# Side-chain choices in an antibody against ribosomal protein uS17

The target is uS17, a protein of the small ribosomal subunit, from *Syntrophobacter fumaroxidans*. The site considered here consists mostly of β-strands, where hydrophobic side chains lie among charged ones.

Target sequence: MEEQKSGRKTRVGRVLSNKMDKTVVVVVERLIHHPQYHKFIRRQNKFKAHDAQNACRVGDRVIIEESRPISKDKRWVVVQVLDKAVI

Starting antibody Fv: VH: EVQLVESGGGLVQPGRSLRLSCTASGFTFSKSRMSWVRQAPGKGLEWVAEIDSIEGYGHTEYAESVKGRFTISRDDSKSIVYLQMNSLRTEDTALYYCTRRIFRRVPSNGRYVLLMYVWGKGTTVTVSS VL: DIQMTQSPSSVSASVGDRVTITCRASQSIRNLLNWYQQKPGKAPKLLIYAASKLQSGVPSRFSGSGSGTDFTLTISSLQPEDFASYFCQQSFLSLQTFGGGTKVEME

Residues are numbered sequentially along each chain rather than by an antibody scheme. All structures and outcomes here come from computation, not from measurements of binding. Each round compares a variant with the working design, the highest-ranked sequence so far.

## Heavy-chain CDR-H2 and the base of CDR-H3

Round 1. If the binder takes on heavy-chain Gly56Asn and Tyr117Asp, its engagement with the target is predicted to be impaired. Neither the start nor the variant can be placed reliably on the target, so contacts offer no explanation. Both mutations are set aside.

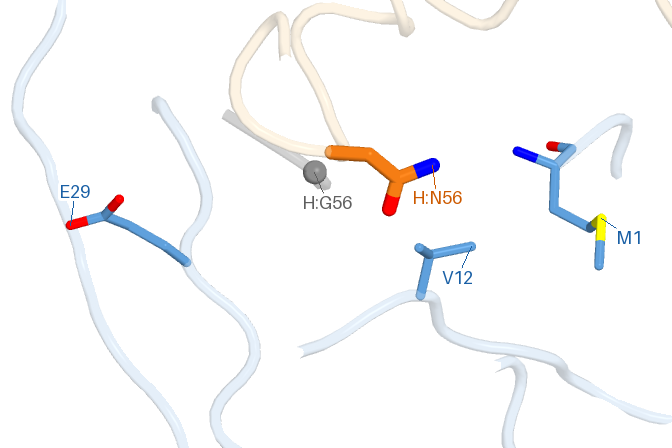
Heavy-chain Gly56Asn near target Met1, Val12 and Glu29, with the old residue gray, the new one orange and the target blue. Here and below, any dashes link polar atoms that lie close in one sampled model; only those that persist from model to model count as bonds in the text.

Round 2. Heavy-chain Tyr57Asp against this target: a probable wash. Replacing the aromatic ring with an acid leaves the binding geometry uncertain, and the start remains the working design.

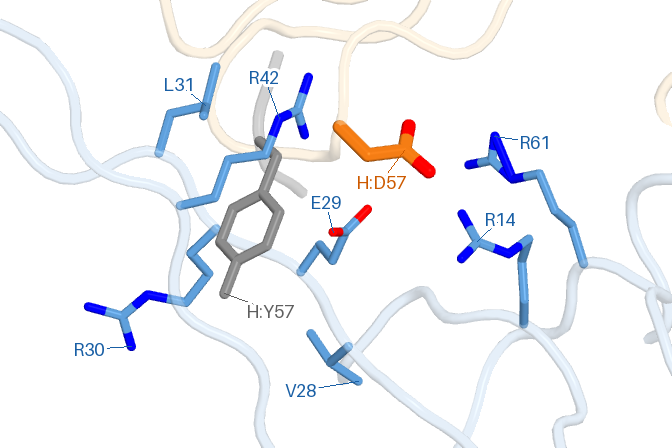
Heavy-chain Tyr57Asp with target Glu29, Arg30, Leu31 and Arg42.

Round 3. The prediction for heavy-chain Tyr57Ala with Tyr117Asp: a slight improvement. The model now settles on a pose, with Ala57 against target Glu29 and Asp117 making no consistent contact. A smaller residue at 57 may let the loop approach the strand, but neither mutation is tested alone. Both are carried forward.

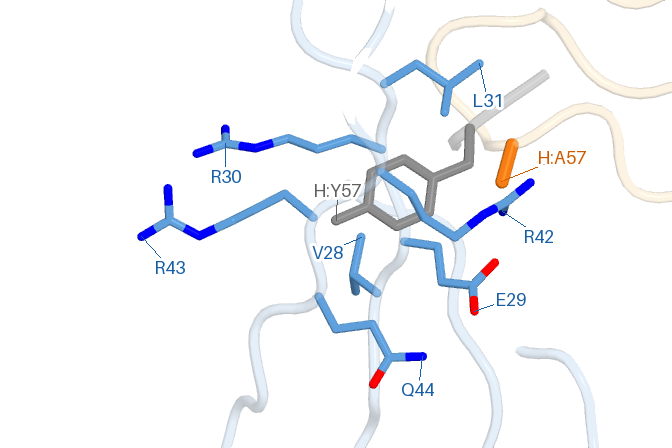
Heavy-chain Tyr57Ala with target Val28, Glu29, Arg30 and Leu31.

Round 4. With heavy-chain Gly58Phe, engagement is expected to be enhanced. Glycine has no lasting contact, whereas the new ring rests on target Leu31 and Phe40, plausibly burying their hydrophobic surfaces. Target Arg61 also switches its salt bridge from heavy-chain Asp52 to heavy-chain Glu61. Phe58 joins the working design.

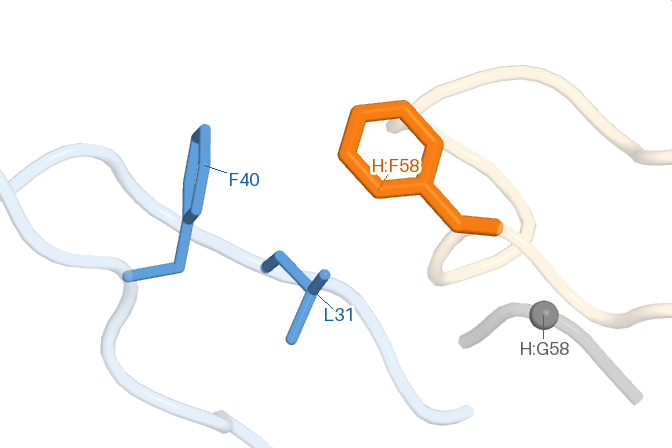
Heavy-chain Gly58Phe with target Leu31 and Phe40.

## The CDR-H3 loop

Round 5. Heavy-chain Phe103Tyr on this surface: probably little change. Both rings contact target Ile63 and Leu82. Tyrosine gives up target Val12 for Met1 and Glu2, including a backbone hydrogen bond to Glu2. Heavy-chain Arg33 gains a salt bridge to that glutamate, while heavy-chain Glu61 loses its own to target Arg61. These exchanges may cancel, and Phe103 stays.

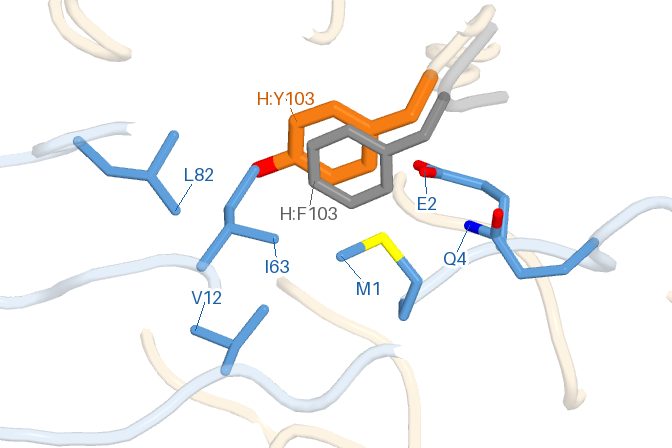
Heavy-chain Phe103Tyr with target Glu2, Val12, Ile63 and Leu82.

Round 6. The forecast for heavy-chain Arg105Tyr: a setback. Arginine forms a salt bridge with target Glu65, despite lying against the like-charged target Arg8. Tyrosine instead meets target Lys5, and the pose shifts. Losing the charge pair is a likely cause, and Arg105 is retained.

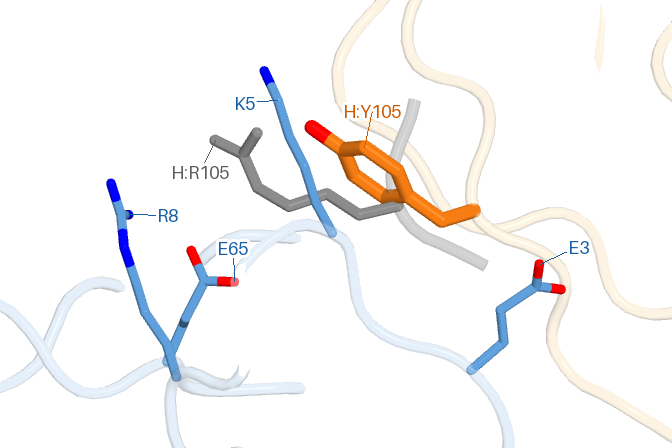
Heavy-chain Arg105Tyr with target Lys5, Arg8 and Glu65.

## CDR-H2 and the strand around target Glu29

Round 7. If the binder acquires heavy-chain Ala57Asp, predicted binding weakens. Alanine fits against target Glu29, Arg30 and Leu31. In a shifted pose, aspartate gives up that packing and pairs with target Arg42, but also lies near the negative Glu29. Repulsion and lost packing appear to outweigh the salt bridge. Ala57 stays.

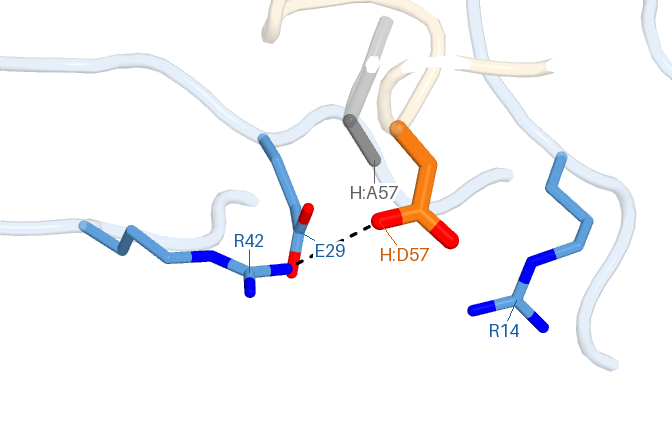
Heavy-chain Ala57Asp with target Arg14, Glu29 and Arg42, the old binder superposed on the new pose.

Round 8. Heavy-chain Gly56Asn by itself: a probable improvement. Glycine only grazes target Glu29, while asparagine also brushes Met1, Val12 and Val28. Such light contacts hardly explain the gain. The same mutation belongs to the losing pair of round 1, a reminder that a result in one background need not transfer to another. Asn56 is adopted.

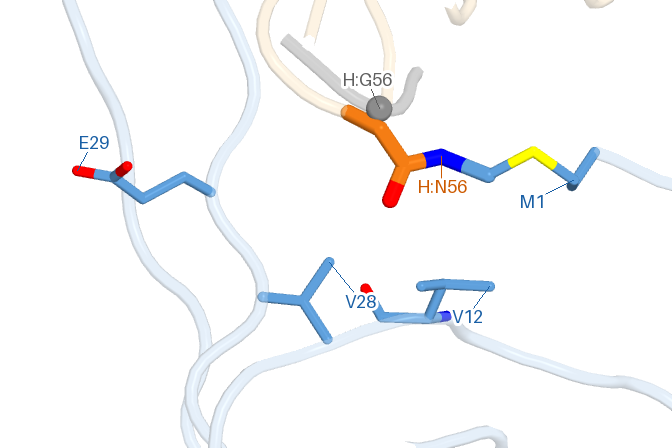
Heavy-chain Gly56Asn with target Met1, Val12, Val28 and Glu29.

Round 9. The computed verdict on heavy-chain Ala57Trp: a large setback. Alanine's fit against target Glu29, Arg30 and Leu31 gives way to a complex that cannot be modelled reliably. The indole is probably too bulky, which agrees with the uncertain poses seen with tyrosine here. Ala57 is kept.

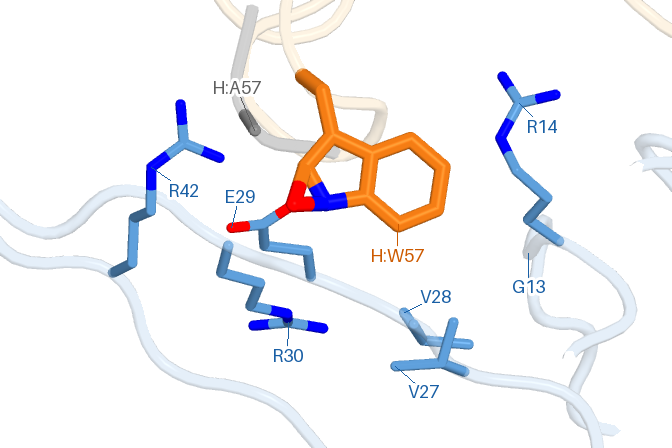
Heavy-chain Ala57Trp with target Arg14, Val28, Glu29 and Arg30.

Round 10. With heavy-chain Phe58Leu, engagement is predicted to suffer. Leucine keeps target Leu31 but loses Phe40, and heavy-chain Ala57 loses its packing against target Arg30 and Leu31. Hydrophobicity alone seems insufficient without the reach of the ring. Phe58 remains.

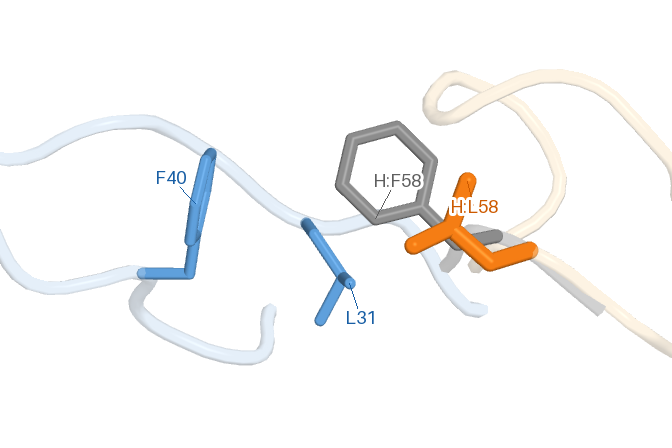
Heavy-chain Phe58Leu with target Leu31 and Phe40.

## CDR-H1 and the target's amino terminus

Round 11. Heavy-chain Lys31Arg against the target: a probable draw. Lysine skims target Met1, and arginine skims Glu2. Hydrogen bonds appear elsewhere, including from heavy-chain Thr28 and Ser32 to target Glu2, without lifting the ranking. The position appears peripheral, and Lys31 stays.

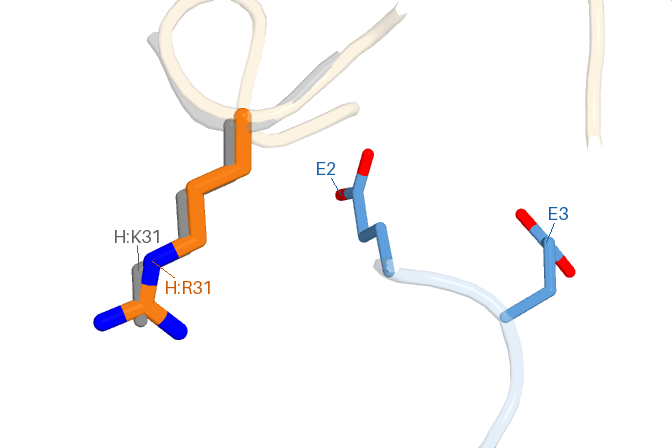
Heavy-chain Lys31Arg with target Glu2 and Glu3.

## The CDR3 loops of both chains

Round 12. The prediction for light-chain Leu93Phe: a slight improvement. Leucine only just reaches target Val81 and Leu82, whereas phenylalanine lies against Leu82 and Lys84. The larger side chain probably closes a small gap, and it is carried forward.

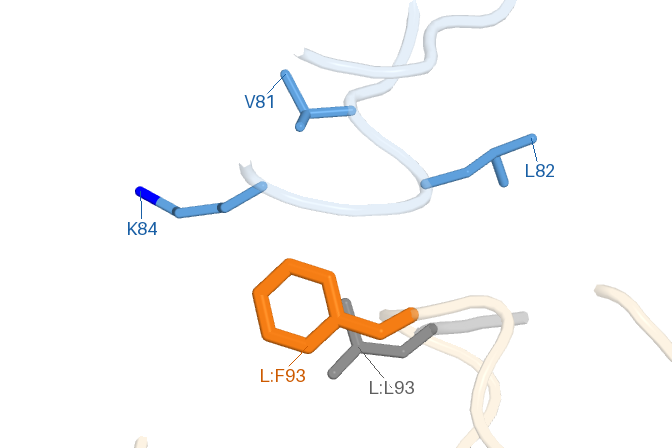
Light-chain Leu93Phe with target Val81, Leu82 and Lys84.

Round 13. If this working design takes on heavy-chain Arg105Tyr, its engagement is expected to be severely impaired. Tyrosine contacts target Lys5 and Arg8, hydrogen-bonds to Arg8 and pairs its backbone with that of target Glu3. These contacts apparently cannot replace the salt bridge to target Glu65, lost here as in round 6. Arg105 is kept.

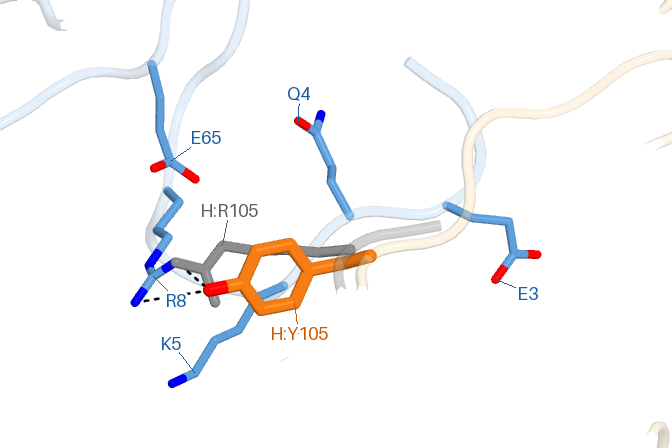
Heavy-chain Arg105Tyr with target Glu3, Lys5, Arg8 and Glu65.

Round 14. Light-chain Ser91Gly on this target: a large predicted improvement. Both residues make only glancing contact with target Gln80. Neighboring light-chain Phe92, however, gains packing and a backbone hydrogen bond to Gln80, and heavy-chain Glu61 regains its salt bridge with target Arg61. Glycine may give the loop room or flexibility to settle, an indirect benefit. Gly91 enters the working design.

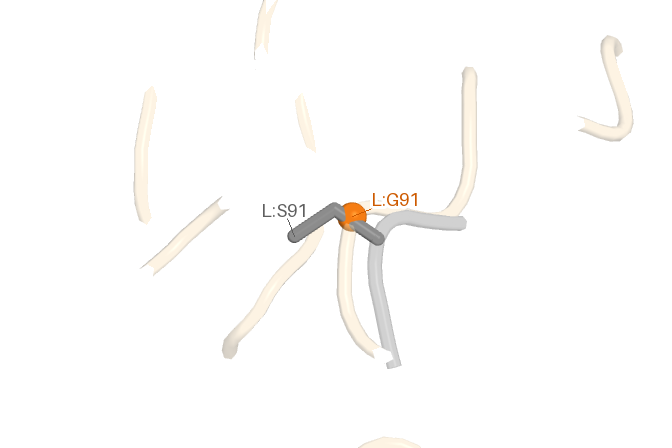
Light-chain Ser91Gly, with no target residue near enough to be drawn.

## Heavy-chain loops along the target's strands

Round 15. The forecast for heavy-chain Ala57Asp in this background: a setback. Aspartate retains packing with target Glu29 and Leu31 and again forms a salt bridge with Arg42. Yet it loses alanine's backbone hydrogen bond with Glu29 and puts a like charge beside that residue, while heavy-chain Phe58 leaves target Phe40. All the variants at 57 fit a preference for a small, neutral residue. Ala57 stays.

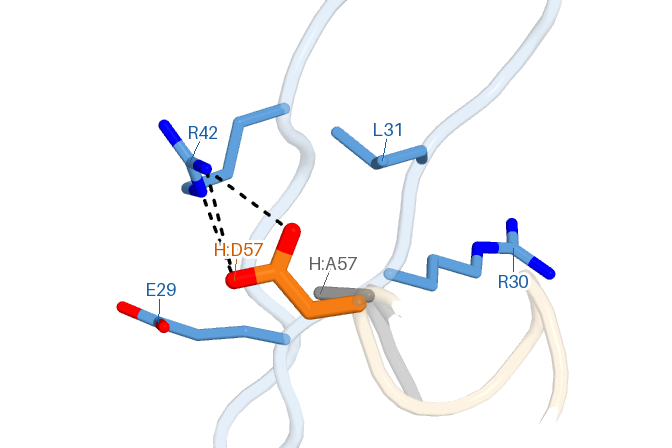
Heavy-chain Ala57Asp with target Glu29, Arg30, Leu31 and Arg42.

Round 16. With heavy-chain Tyr112Glu, predicted engagement falls sharply. Tyrosine lies across target Thr10, Ile63, Glu65 and Val79, hydrogen-bonding to Glu65 and, through its backbone, to Gln80. The glutamate variant has no dependable pose. It presumably removes a broad packing surface and brings an acid toward Glu65. Tyr112 is retained.

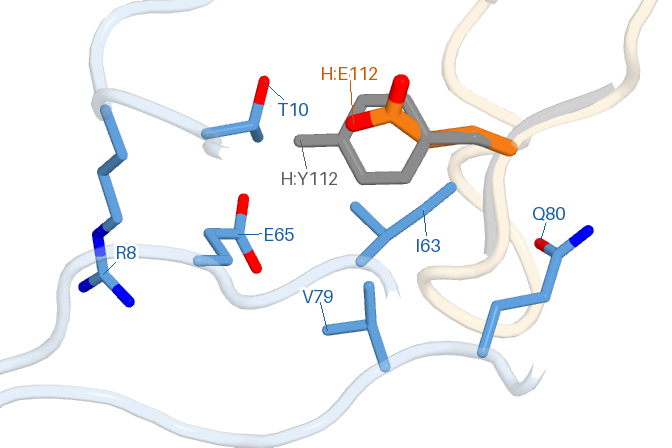
Heavy-chain Tyr112Glu with target Thr10, Ile63, Glu65, Val79 and Gln80.

Round 17. Heavy-chain Asn56Asp at this site: a probable wash. In the working design, asparagine now hydrogen-bonds to the backbone of target Val12, while aspartate merely brushes Val12 and Glu29. The backbone bond from heavy-chain Ala57 to target Glu29 is among the other losses, but new contacts from heavy-chain Lys31 and Ser32 to the target's amino terminus may compensate. Asn56 stays.

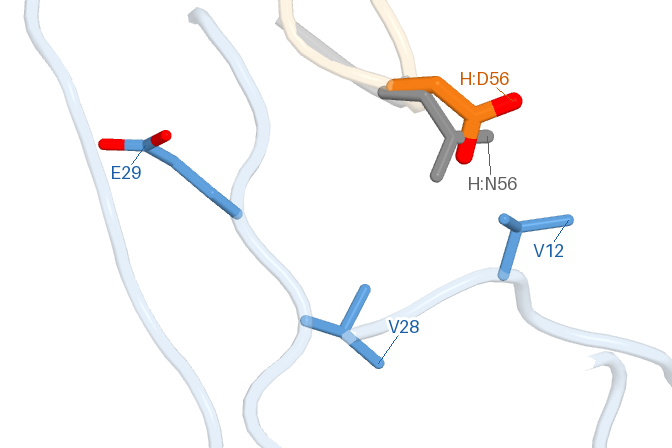
Heavy-chain Asn56Asp with target Val12, Val28 and Glu29.

## The whole interface

The best design is that of round 14, which ranks far above the start and has a confidently predicted interface. It carries heavy-chain Gly56Asn, Tyr57Ala, Gly58Phe and Tyr117Asp, with light-chain Ser91Gly and Leu93Phe.

Final sequence: VH: EVQLVESGGGLVQPGRSLRLSCTASGFTFSKSRMSWVRQAPGKGLEWVAEIDSIENAFHTEYAESVKGRFTISRDDSKSIVYLQMNSLRTEDTALYYCTRRIFRRVPSNGRYVLLMDVWGKGTTVTVSS VL: DIQMTQSPSSVSASVGDRVTITCRASQSIRNLLNWYQQKPGKAPKLLIYAASKLQSGVPSRFSGSGSGTDFTLTISSLQPEDFASYFCQQGFFSLQTFGGGTKVEME

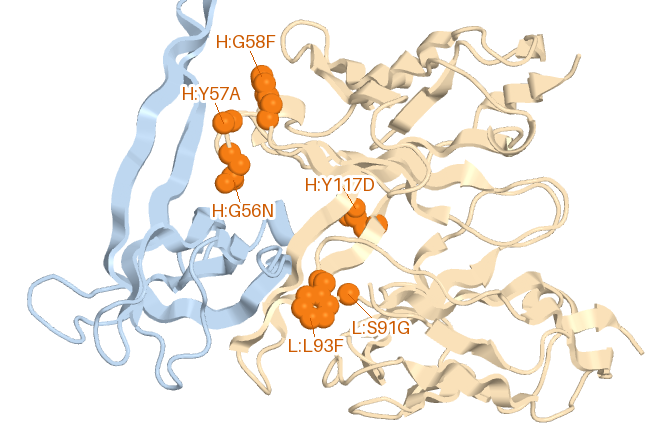
The final complex, with the target pale blue, the binder pale orange and side chains that differ from the start as orange spheres.

In CDR-H2, the predictions favor a close approach to the target's strand, with heavy-chain Ile54 and Ala57 making backbone hydrogen bonds to target Leu31 and Glu29, respectively. Heavy-chain position 57 is best small and neutral, and position 58 aromatic, spanning target Leu31 and Phe40.

In CDR-H3, they favor heavy-chain Tyr112 and a positive Arg105, both engaging target Glu65, and either phenylalanine or tyrosine at 103 against target Ile63 and Leu82. In the light chain, they favor glycine at 91, beside Phe92 on target Gln80. Phenylalanine at light-chain 93 is a milder preference and is not among the main final contacts. Heavy-chain His59 and Glu61 and light-chain Ser94 supply polar partners for target Arg61, although these positions are not varied.

Heavy-chain positions 31 and 56 tolerate the similarly shaped replacements tried. The heavy-chain changes to avoid, on these predictions, are bulk or negative charge at 57, leucine in place of the ring at 58, tyrosine in place of the charge at 105, and an acid at 112.